How does a helical minibinder settle onto a surface where aromatic rings, a loop with exposed backbone and charges of both signs lie close together? It has to cover the nonpolar parts without stranding polar groups away from water or a partner. The target posing this problem is a cytochrome b5 heme-binding domain-containing protein from Symbiodiniaceae, possibly just one domain of it.

Target sequence: MGWFQRARESLFSVTGISTVCLFAASWFLATDLIRDYLAAKRASARRALEDQMRVQPRVWSAHELAPFDGSDPSKPILIGVDGEVFNVWRGRDFYGSNGPYGMFAGKDATRYFAKQVVTLEEDDGKDLTEEEKDNMKSWKEFLRYKYDFAGTLA

Starting binder, 88 residues: DDEEDEEEERSAKIQSVFQTLKELAEDGSEEEAEKFLEGAIEGMKENDDDDDEDDVEDKRTHFSPFIKMLFRQQQKNKKKRRRRRRRR

Backbone model:
């Protein structure tokens, strides 16, 4: 009958505490490894899709941008700003056909960003003011930070 | 199929936020629109179990300037209405 007390005391001994700690560490390590593995698989799939949409930098005319307006889901989405072209496919929720900025895709959107408007119907075509140039440059820096450079506009 | 369904649901959530911001620009204030956006972003974080703070910040970065665009256009419209009422 003293056997149960010694077994209980051994369980709370240095050996017993070490064994419990090993099981707890193994459990946390396994759950962390599974979480890391699934996150890495998701990131790898996302990168592969981005690679399929990658564009080699080149010189574009405004006409050449038109097919890249988000209407073809197999093609990247290109936007021109201040003589530079950006691949905004990663932001397709915003720049795609149904997005709030979809009218910018596939064209030189400099004046849209400068005037901070979604339509140019009331635009008078005059030279941009300093404020409008600052707006456009802020947007260009944001696009340069978030998206891949795809070349220049001729 | 599962990736296509997730993208379609995400796009619908973004469209819903966009539509609400447009409505707030007509009848609300910029502060109300900013407060709504913060709540919507918080809701998106709760639905994403993942490490997608970058994805949430990307959405925030796109919606915040849109609020500015909407209220800037509202100010231009108010100026036009004042000019028309001031003289025939």
């Amino acid at each position: 009958m003293g056997w149960f007390q010694r077994a209980r005391e051994s369980l709370f001994s240095v050996t017993g505490i070490s064994t419990v700690c090993l099981f707890a560490a193994s459990w946390f390590l396994a759950t962390d490894l599974i979480r890391d593995y699934l996150a890495a698989k998701r990131a790898s799939a996302r990168r592969a899709l981005e690679d399929q949409m990658r564009v080699q930098p080149r010189v574009w005319s405004a006409h050449e941008l038109a097919p890249f307006d988000g209407s073809d889901p197999s093609k990247p989405i290109l936007i021109g700003v201040d003589g530079e072209v950006f691949n905004v496919w990663r932001g397709r929720d915003f720049y795609g056909s149904n997005g709030p900025y979809g009218m910018f895709a596939g064209k030189d959107a400099t004046r849209y960003f400068a005037k901070q408007v979604v339509t140019l119907e009331e635009d008078d075509g005059k030279d941009l003011t300093e404020e409008e140039k600052d707006n456009m440059k802020s947007w260009k820096e944001f696009l340069r930070y978030k998206y891949d450079f795809a070349g220049t506009l001729a | 199929d599962d990736e296509e369904d997730e993208e379609e649901e995400r796009s619908a959530k973004i469209q819903s936020v966009f539509q609400t911001l447009k409505e707030l620009a007509e009848d609300g204030s910029e502060e109300e629109a900013e407060k709504f956006l913060e709540g919507a972003i918080e809701g998106m974080k709760e639905n994403d179990d993942d490490d997608d703070e970058d994805d949430v910040e990307d959405k925030r970065t796109h919606f915040s300037p849109f609020i500015k665009m909407l209220f800037r256009q509202q100010q231009k419209n108010k100026k036009k209405r004042r000019r028309r009422r001031r003289r025939r």

Every structure and outcome here is computed from a model, so the effects are plausible predictions that no experiment has checked.

At the start, the binder's first helix lies along target R92, D93, N98 and P100. Its third helix sets H62 among target F94, Y95, Y101, F142 and Y147, and M69 against target Y101, Q116 and W139. Swaps are always in the binder, and each design is made from and compared with the current lead, the best so far.

D55W/H62M comes out about level with the starting binder by the score. Methionine keeps most of the histidine's aromatic neighbours and the backbone hydrogen bond to target Y101, but gives up hydrogen bonds to target Y95 and Y147. Nonpolar packing may make up for that loss. Binder position 55 has no lasting contact with either side chain, and neither swap is kept.

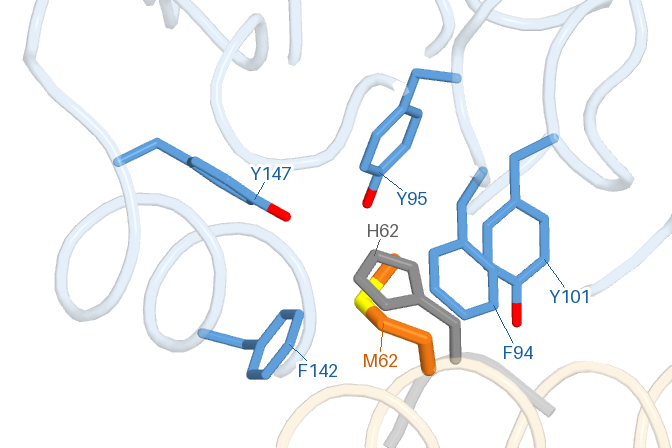
H62M among target F94, Y95, Y101, F142 and Y147, with the old side chain gray, the new one orange and target residues blue. Throughout, dashed lines are the polar contacts of just the one model drawn; the text counts only contacts that most of the models share.

Q15L/F18W/F63M is inferior by the score. In the current lead, binder Q15 hydrogen-bonds to the backbone of target N98, while F18 and F63 rest on target P100 and F94, respectively. Leucine cannot make that bond and tryptophan needs more room, but the model cannot place this design reliably, so both explanations are guesses.

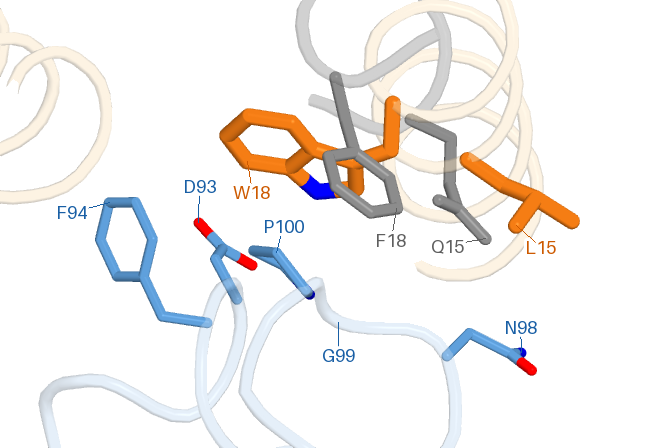
F18W and Q15L near target D93, F94, N98 and P100.

By the score, D52N/F66N/K80L is also inferior. No dependable binding arrangement emerges. The swaps remove the binder ring lying against target P100 and Y101, along with the lysine that pairs with target E122. Either loss seems a likelier cause than the change at binder D52, which has no regular partner.

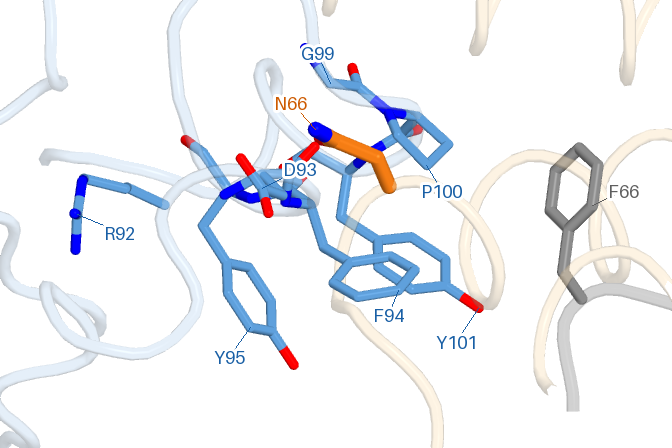
F66N, laid onto the earlier design's pose, near target F94, P100 and Y101.

H62Y/P65G/M69F is far superior by the score and becomes the current lead. Binder Y62 preserves the hydrogen bonds to target Y95, Y147 and Y101 while extending its packing to W139. Binder F69 keeps the methionine's partners and adds target F104, V117 and V118, a nonpolar patch well suited to a broad ring. G65 only grazes target Y101 and W139, and removing the proline may give its neighbours room. Elsewhere, binder T61 reaches target W139 and binder R72 hydrogen-bonds to target Q116. Fuller packing probably explains the gain, though no single swap can claim it.

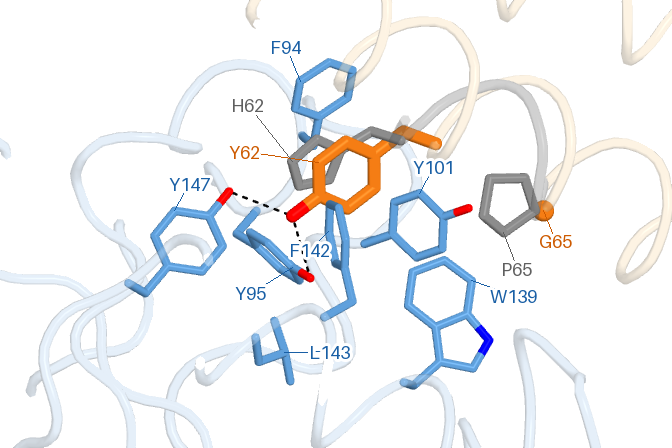
H62Y and P65G with target Y95, Y101, W139, F142 and Y147.

E3D/Y62K proves far inferior by the score, and its position on the target is uncertain. Binder E3 has only glancing contacts to lose, whereas Y62 sits within the target's aromatic cluster. The likely problem is exchanging a well-packed ring for a charge that is costly to take out of water.

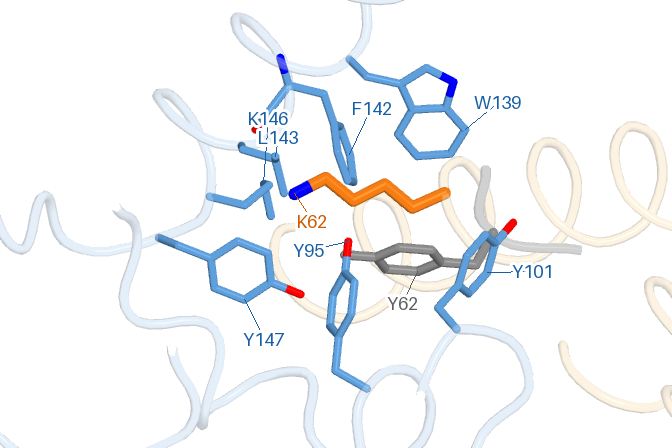
Y62K, laid onto the earlier design's pose, among target Y95, Y101, F142, K146 and Y147.

With D58N/G65I/R72E, the design is again far inferior by the score. It has no trustworthy pose, but the old contacts suggest several causes. Asparagine cannot keep the salt bridge from binder D58 to target K146, isoleucine may crowd target Y101 and W139, and glutamate reverses the charge beside target Q116.

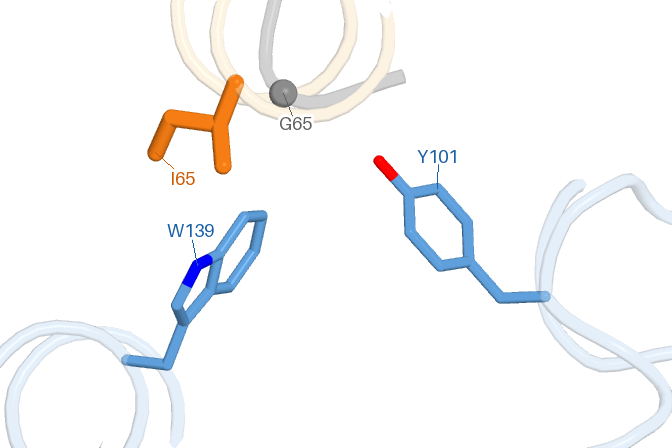
G65I, laid onto the earlier design's pose, beside target Y101 and W139.

L37A/F66Y is superior by the score, and both swaps carry forward. Binder Y66 retains the contact with target P100 and the backbone hydrogen bond to Y101, and now also leans on target Y101 and V118. A salt bridge appears between binder D50 and target R46. The tyrosine's longer reach is a plausible cause, although A37, with no stable target contact, could act through the binder's fold.

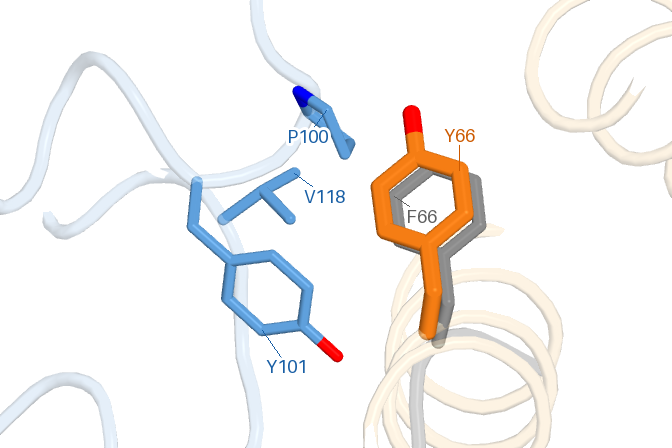
F66Y beside target P100, Y101 and V118.

The design carrying F18Y/Q73K is inferior by the score. Binder Y18 adds target Y101 to its contacts with F94 and P100, but K73 loses the glutamine's light touch on target V117 and T119. Binder F69 also slips off target Y101, and binder R72 loses its hydrogen bond to target Q116. A gain on the first helix seems to be outweighed by loosening along the third.

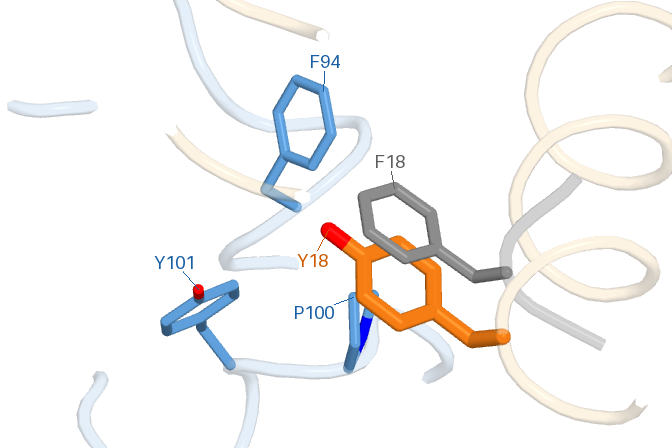
F18Y beside target F94, P100 and Y101.

I14P/Q15Y/F69M is inferior by a wide margin in the score. Proline, which tends to disrupt helices, loses the isoleucine's packing against target D93 and F94, and the salt bridges from binder E7 and R10 to target R92 and D93 disappear. Binder M69 keeps most of the ring's partners but misses target W139, while position 15 still just brushes target N98. Damage to both helices' contacts may contribute.

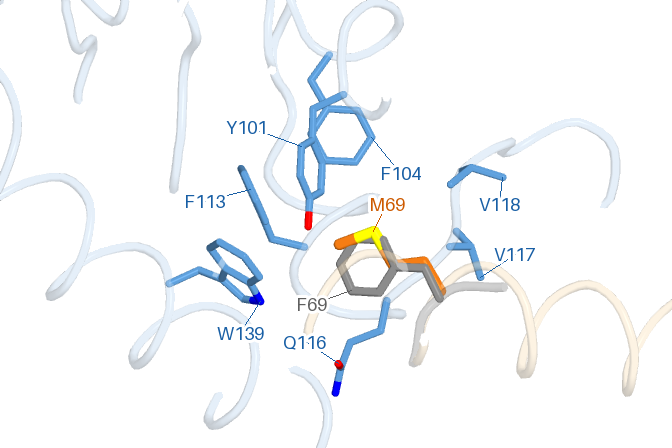
F69M among target Y101, F104, Q116, V117, V118 and W139.

K68Q/F69H/R72Y gives a design that is inferior by the score. Binder H69 finds a hydrogen bond to the backbone of target Q116 but leaves target Y101, F104 and W139, suggesting that a smaller, polar ring fills this patch poorly. Binder Q68 scarcely reaches target Q116, and Y72 lies against that residue without the arginine's hydrogen bond.

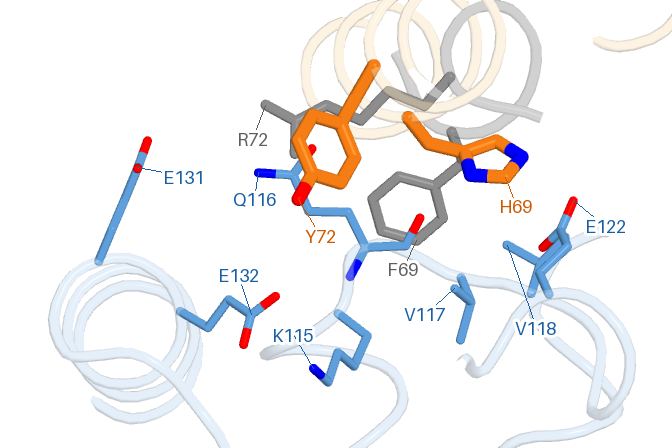
F69H and R72Y near target Q116, V117, V118 and E122.

E3D/E7R is roughly equal to the current lead by the score and is not adopted. Binder D3 settles against target R42. Position 7 loses its salt bridge to target R92 and now faces it with a like charge, yet gains a bridge to target D93. Adjacent opposite charges apparently offer either side chain a partner.

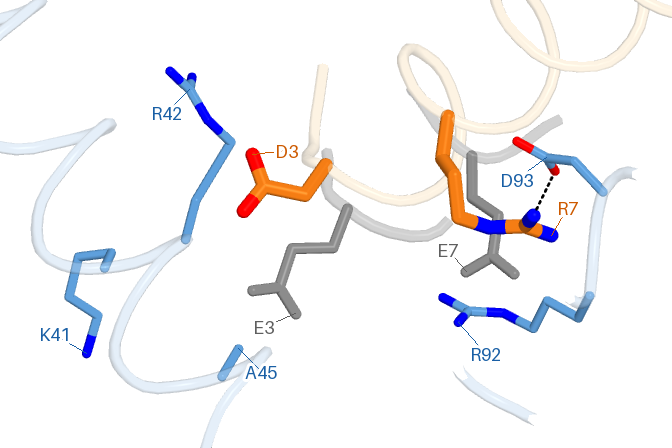
E7R and E3D near target R42, R92 and D93.

R10I/D58A/Y62W is far inferior by the score, with no convincing placement on the target. It removes the binder charges that pair with target D93 and K146. It also puts a bulkier ring, lacking the tyrosine hydroxyl, into the aromatic cluster. These effects cannot be separated.

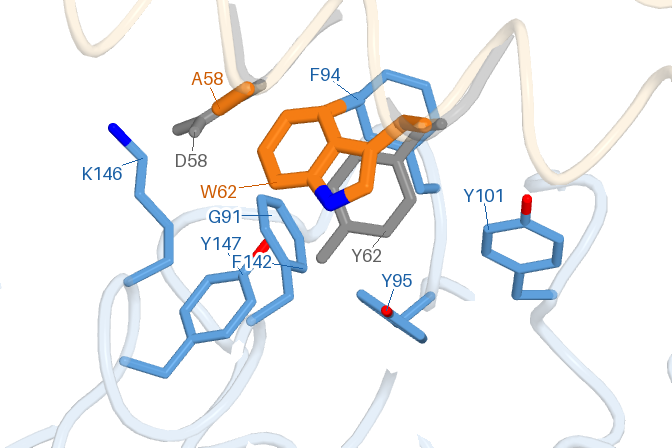
Y62W and D58A with target Y95, Y101, F142, K146 and Y147.

By the score, F63H/F69Y/R72K is greatly inferior. The predicted complex is too uncertain to read new contacts from. Binder F63 only skims target F94, so suspicion falls more on the hydroxyl added at position 69, which may not fit its largely nonpolar surroundings, or on replacing the arginine that bonds to target Q116.

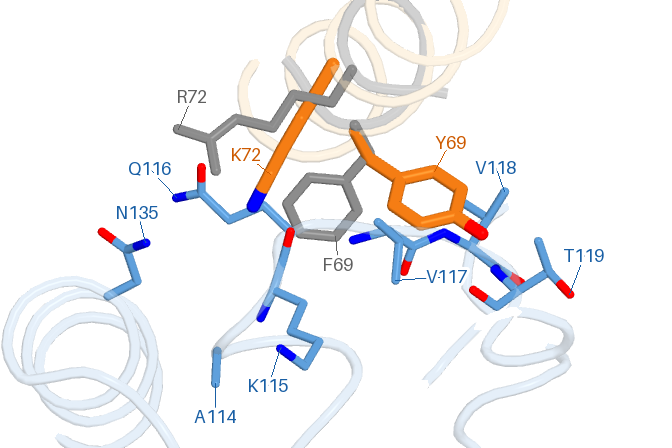
F69Y and R72K, laid onto the earlier design's pose, near target Q116, V117 and V118.

D49Q/T61L/Y62F is likewise far inferior by the score, and its docking is unresolved. Phenylalanine cannot hydrogen-bond to target Y95 and Y147, but methionine gives up those bonds in the starting binder at no evident cost, so the hydroxyl may not be the whole story. Binder L61 could crowd target W139 and F142, and Q49 lacks the charge that pairs with target R35.

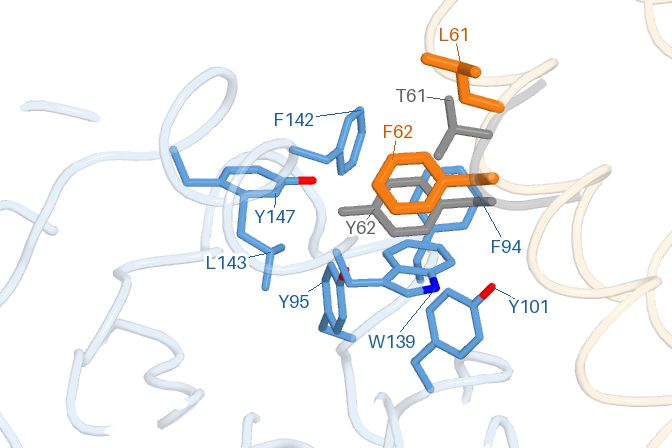
Y62F and T61L with target Y95, W139, F142 and Y147.

D1S/R72N/K76I is superior by the score and takes over as the current lead. The shorter binder N72 hydrogen-bonds to the backbone of target Q116. Next to it, binder Q73 now lies against target V118 and bonds to the backbone of T119. Binder S1 has no persistent contact, and I76, like the lysine, hardly meets target V117. Closer seating against this target loop may explain the gain, though the asparagine is not tested alone.

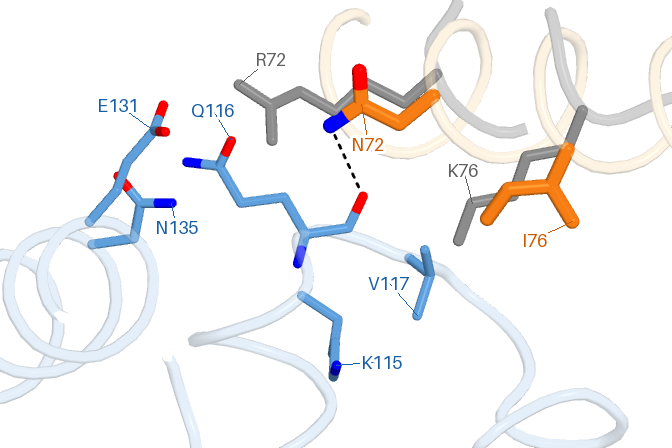
R72N and K76I near target K115, Q116 and V117.

E7Q/Y62V/Q73L turns out far inferior by the score. Binder V62 still touches target F94, Y101 and F142, but no longer reaches Y95, W139 or Y147. Binder L73 loses the hydrogen bond to target T119, and Q7 the salt bridge to target R92. An underfilled aromatic cluster and lost polar links probably add up.

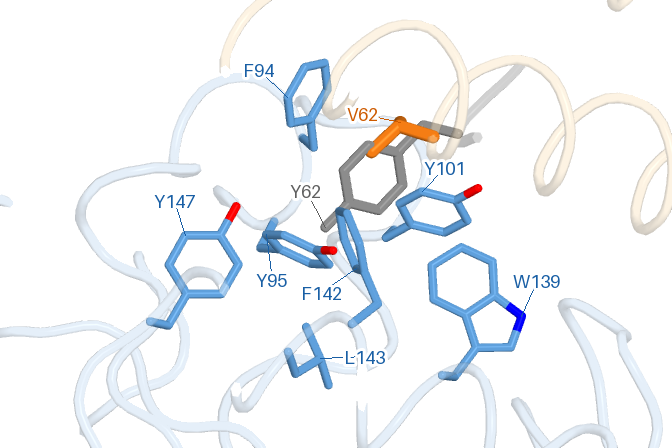
Y62V among target F94, Y95, Y101, W139, F142 and Y147.

E4D/D54E leaves the score essentially unchanged, so the current lead stands. Binder position 4 stays without a regular partner, while the longer E54 gains a hydrogen bond to target Y145 and a salt bridge to target K146. The contacts do not explain why this brings no benefit.

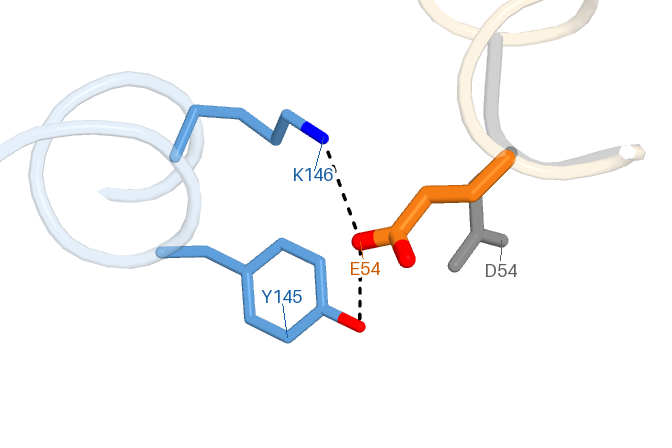
D54E beside target Y145 and K146.

The best design overall carries D1S/L37A/H62Y/P65G/F66Y/M69F/R72N/K76I. It is far superior to the start by the score, and its interface is predicted with confidence.

Final sequence: SDEEDEEEERSAKIQSVFQTLKELAEDGSEEEAEKFAEGAIEGMKENDDDDDEDDVEDKRTYFSGYIKFLFNQQQINKKKRRRRRRRR

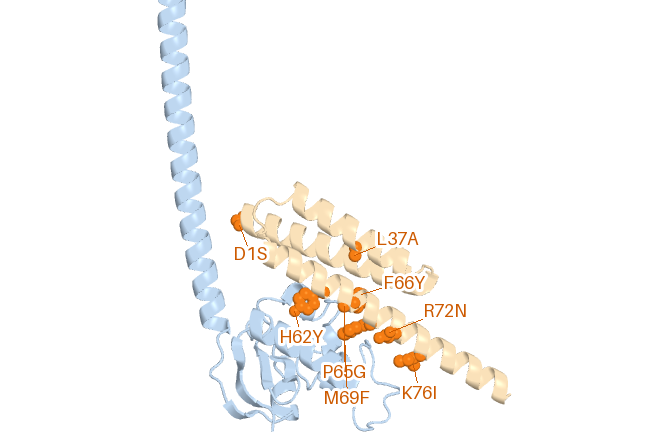
The whole final complex, with the target pale blue, the binder pale orange and side chains that differ from the start as orange spheres.

For this target, the predictions favor an aromatic face on the binder's third helix. Tyrosine at 62 fills the target's aromatic cluster and bonds to Y95 and Y147, tyrosine at 66 covers target P100 and Y101, and phenylalanine at 69 spans the patch around target F104, V118 and W139. Small residues at binder 61 and 65 accompany these rings. Beyond them, the favored design uses neutral amides at 72 and 73 to bond to the target's loop backbone, keeps I14 and F18 against target D93, F94 and P100, and pairs D58 and K80 with target K146 and E122.

The predictions disfavor designs with lysine, valine, tryptophan or phenylalanine at binder 62, with methionine or a polar ring at 69, with isoleucine at 65 or with proline at 14, although each of these comes with other swaps. Adding or rearranging salt bridges at the rim brings little predicted gain by itself.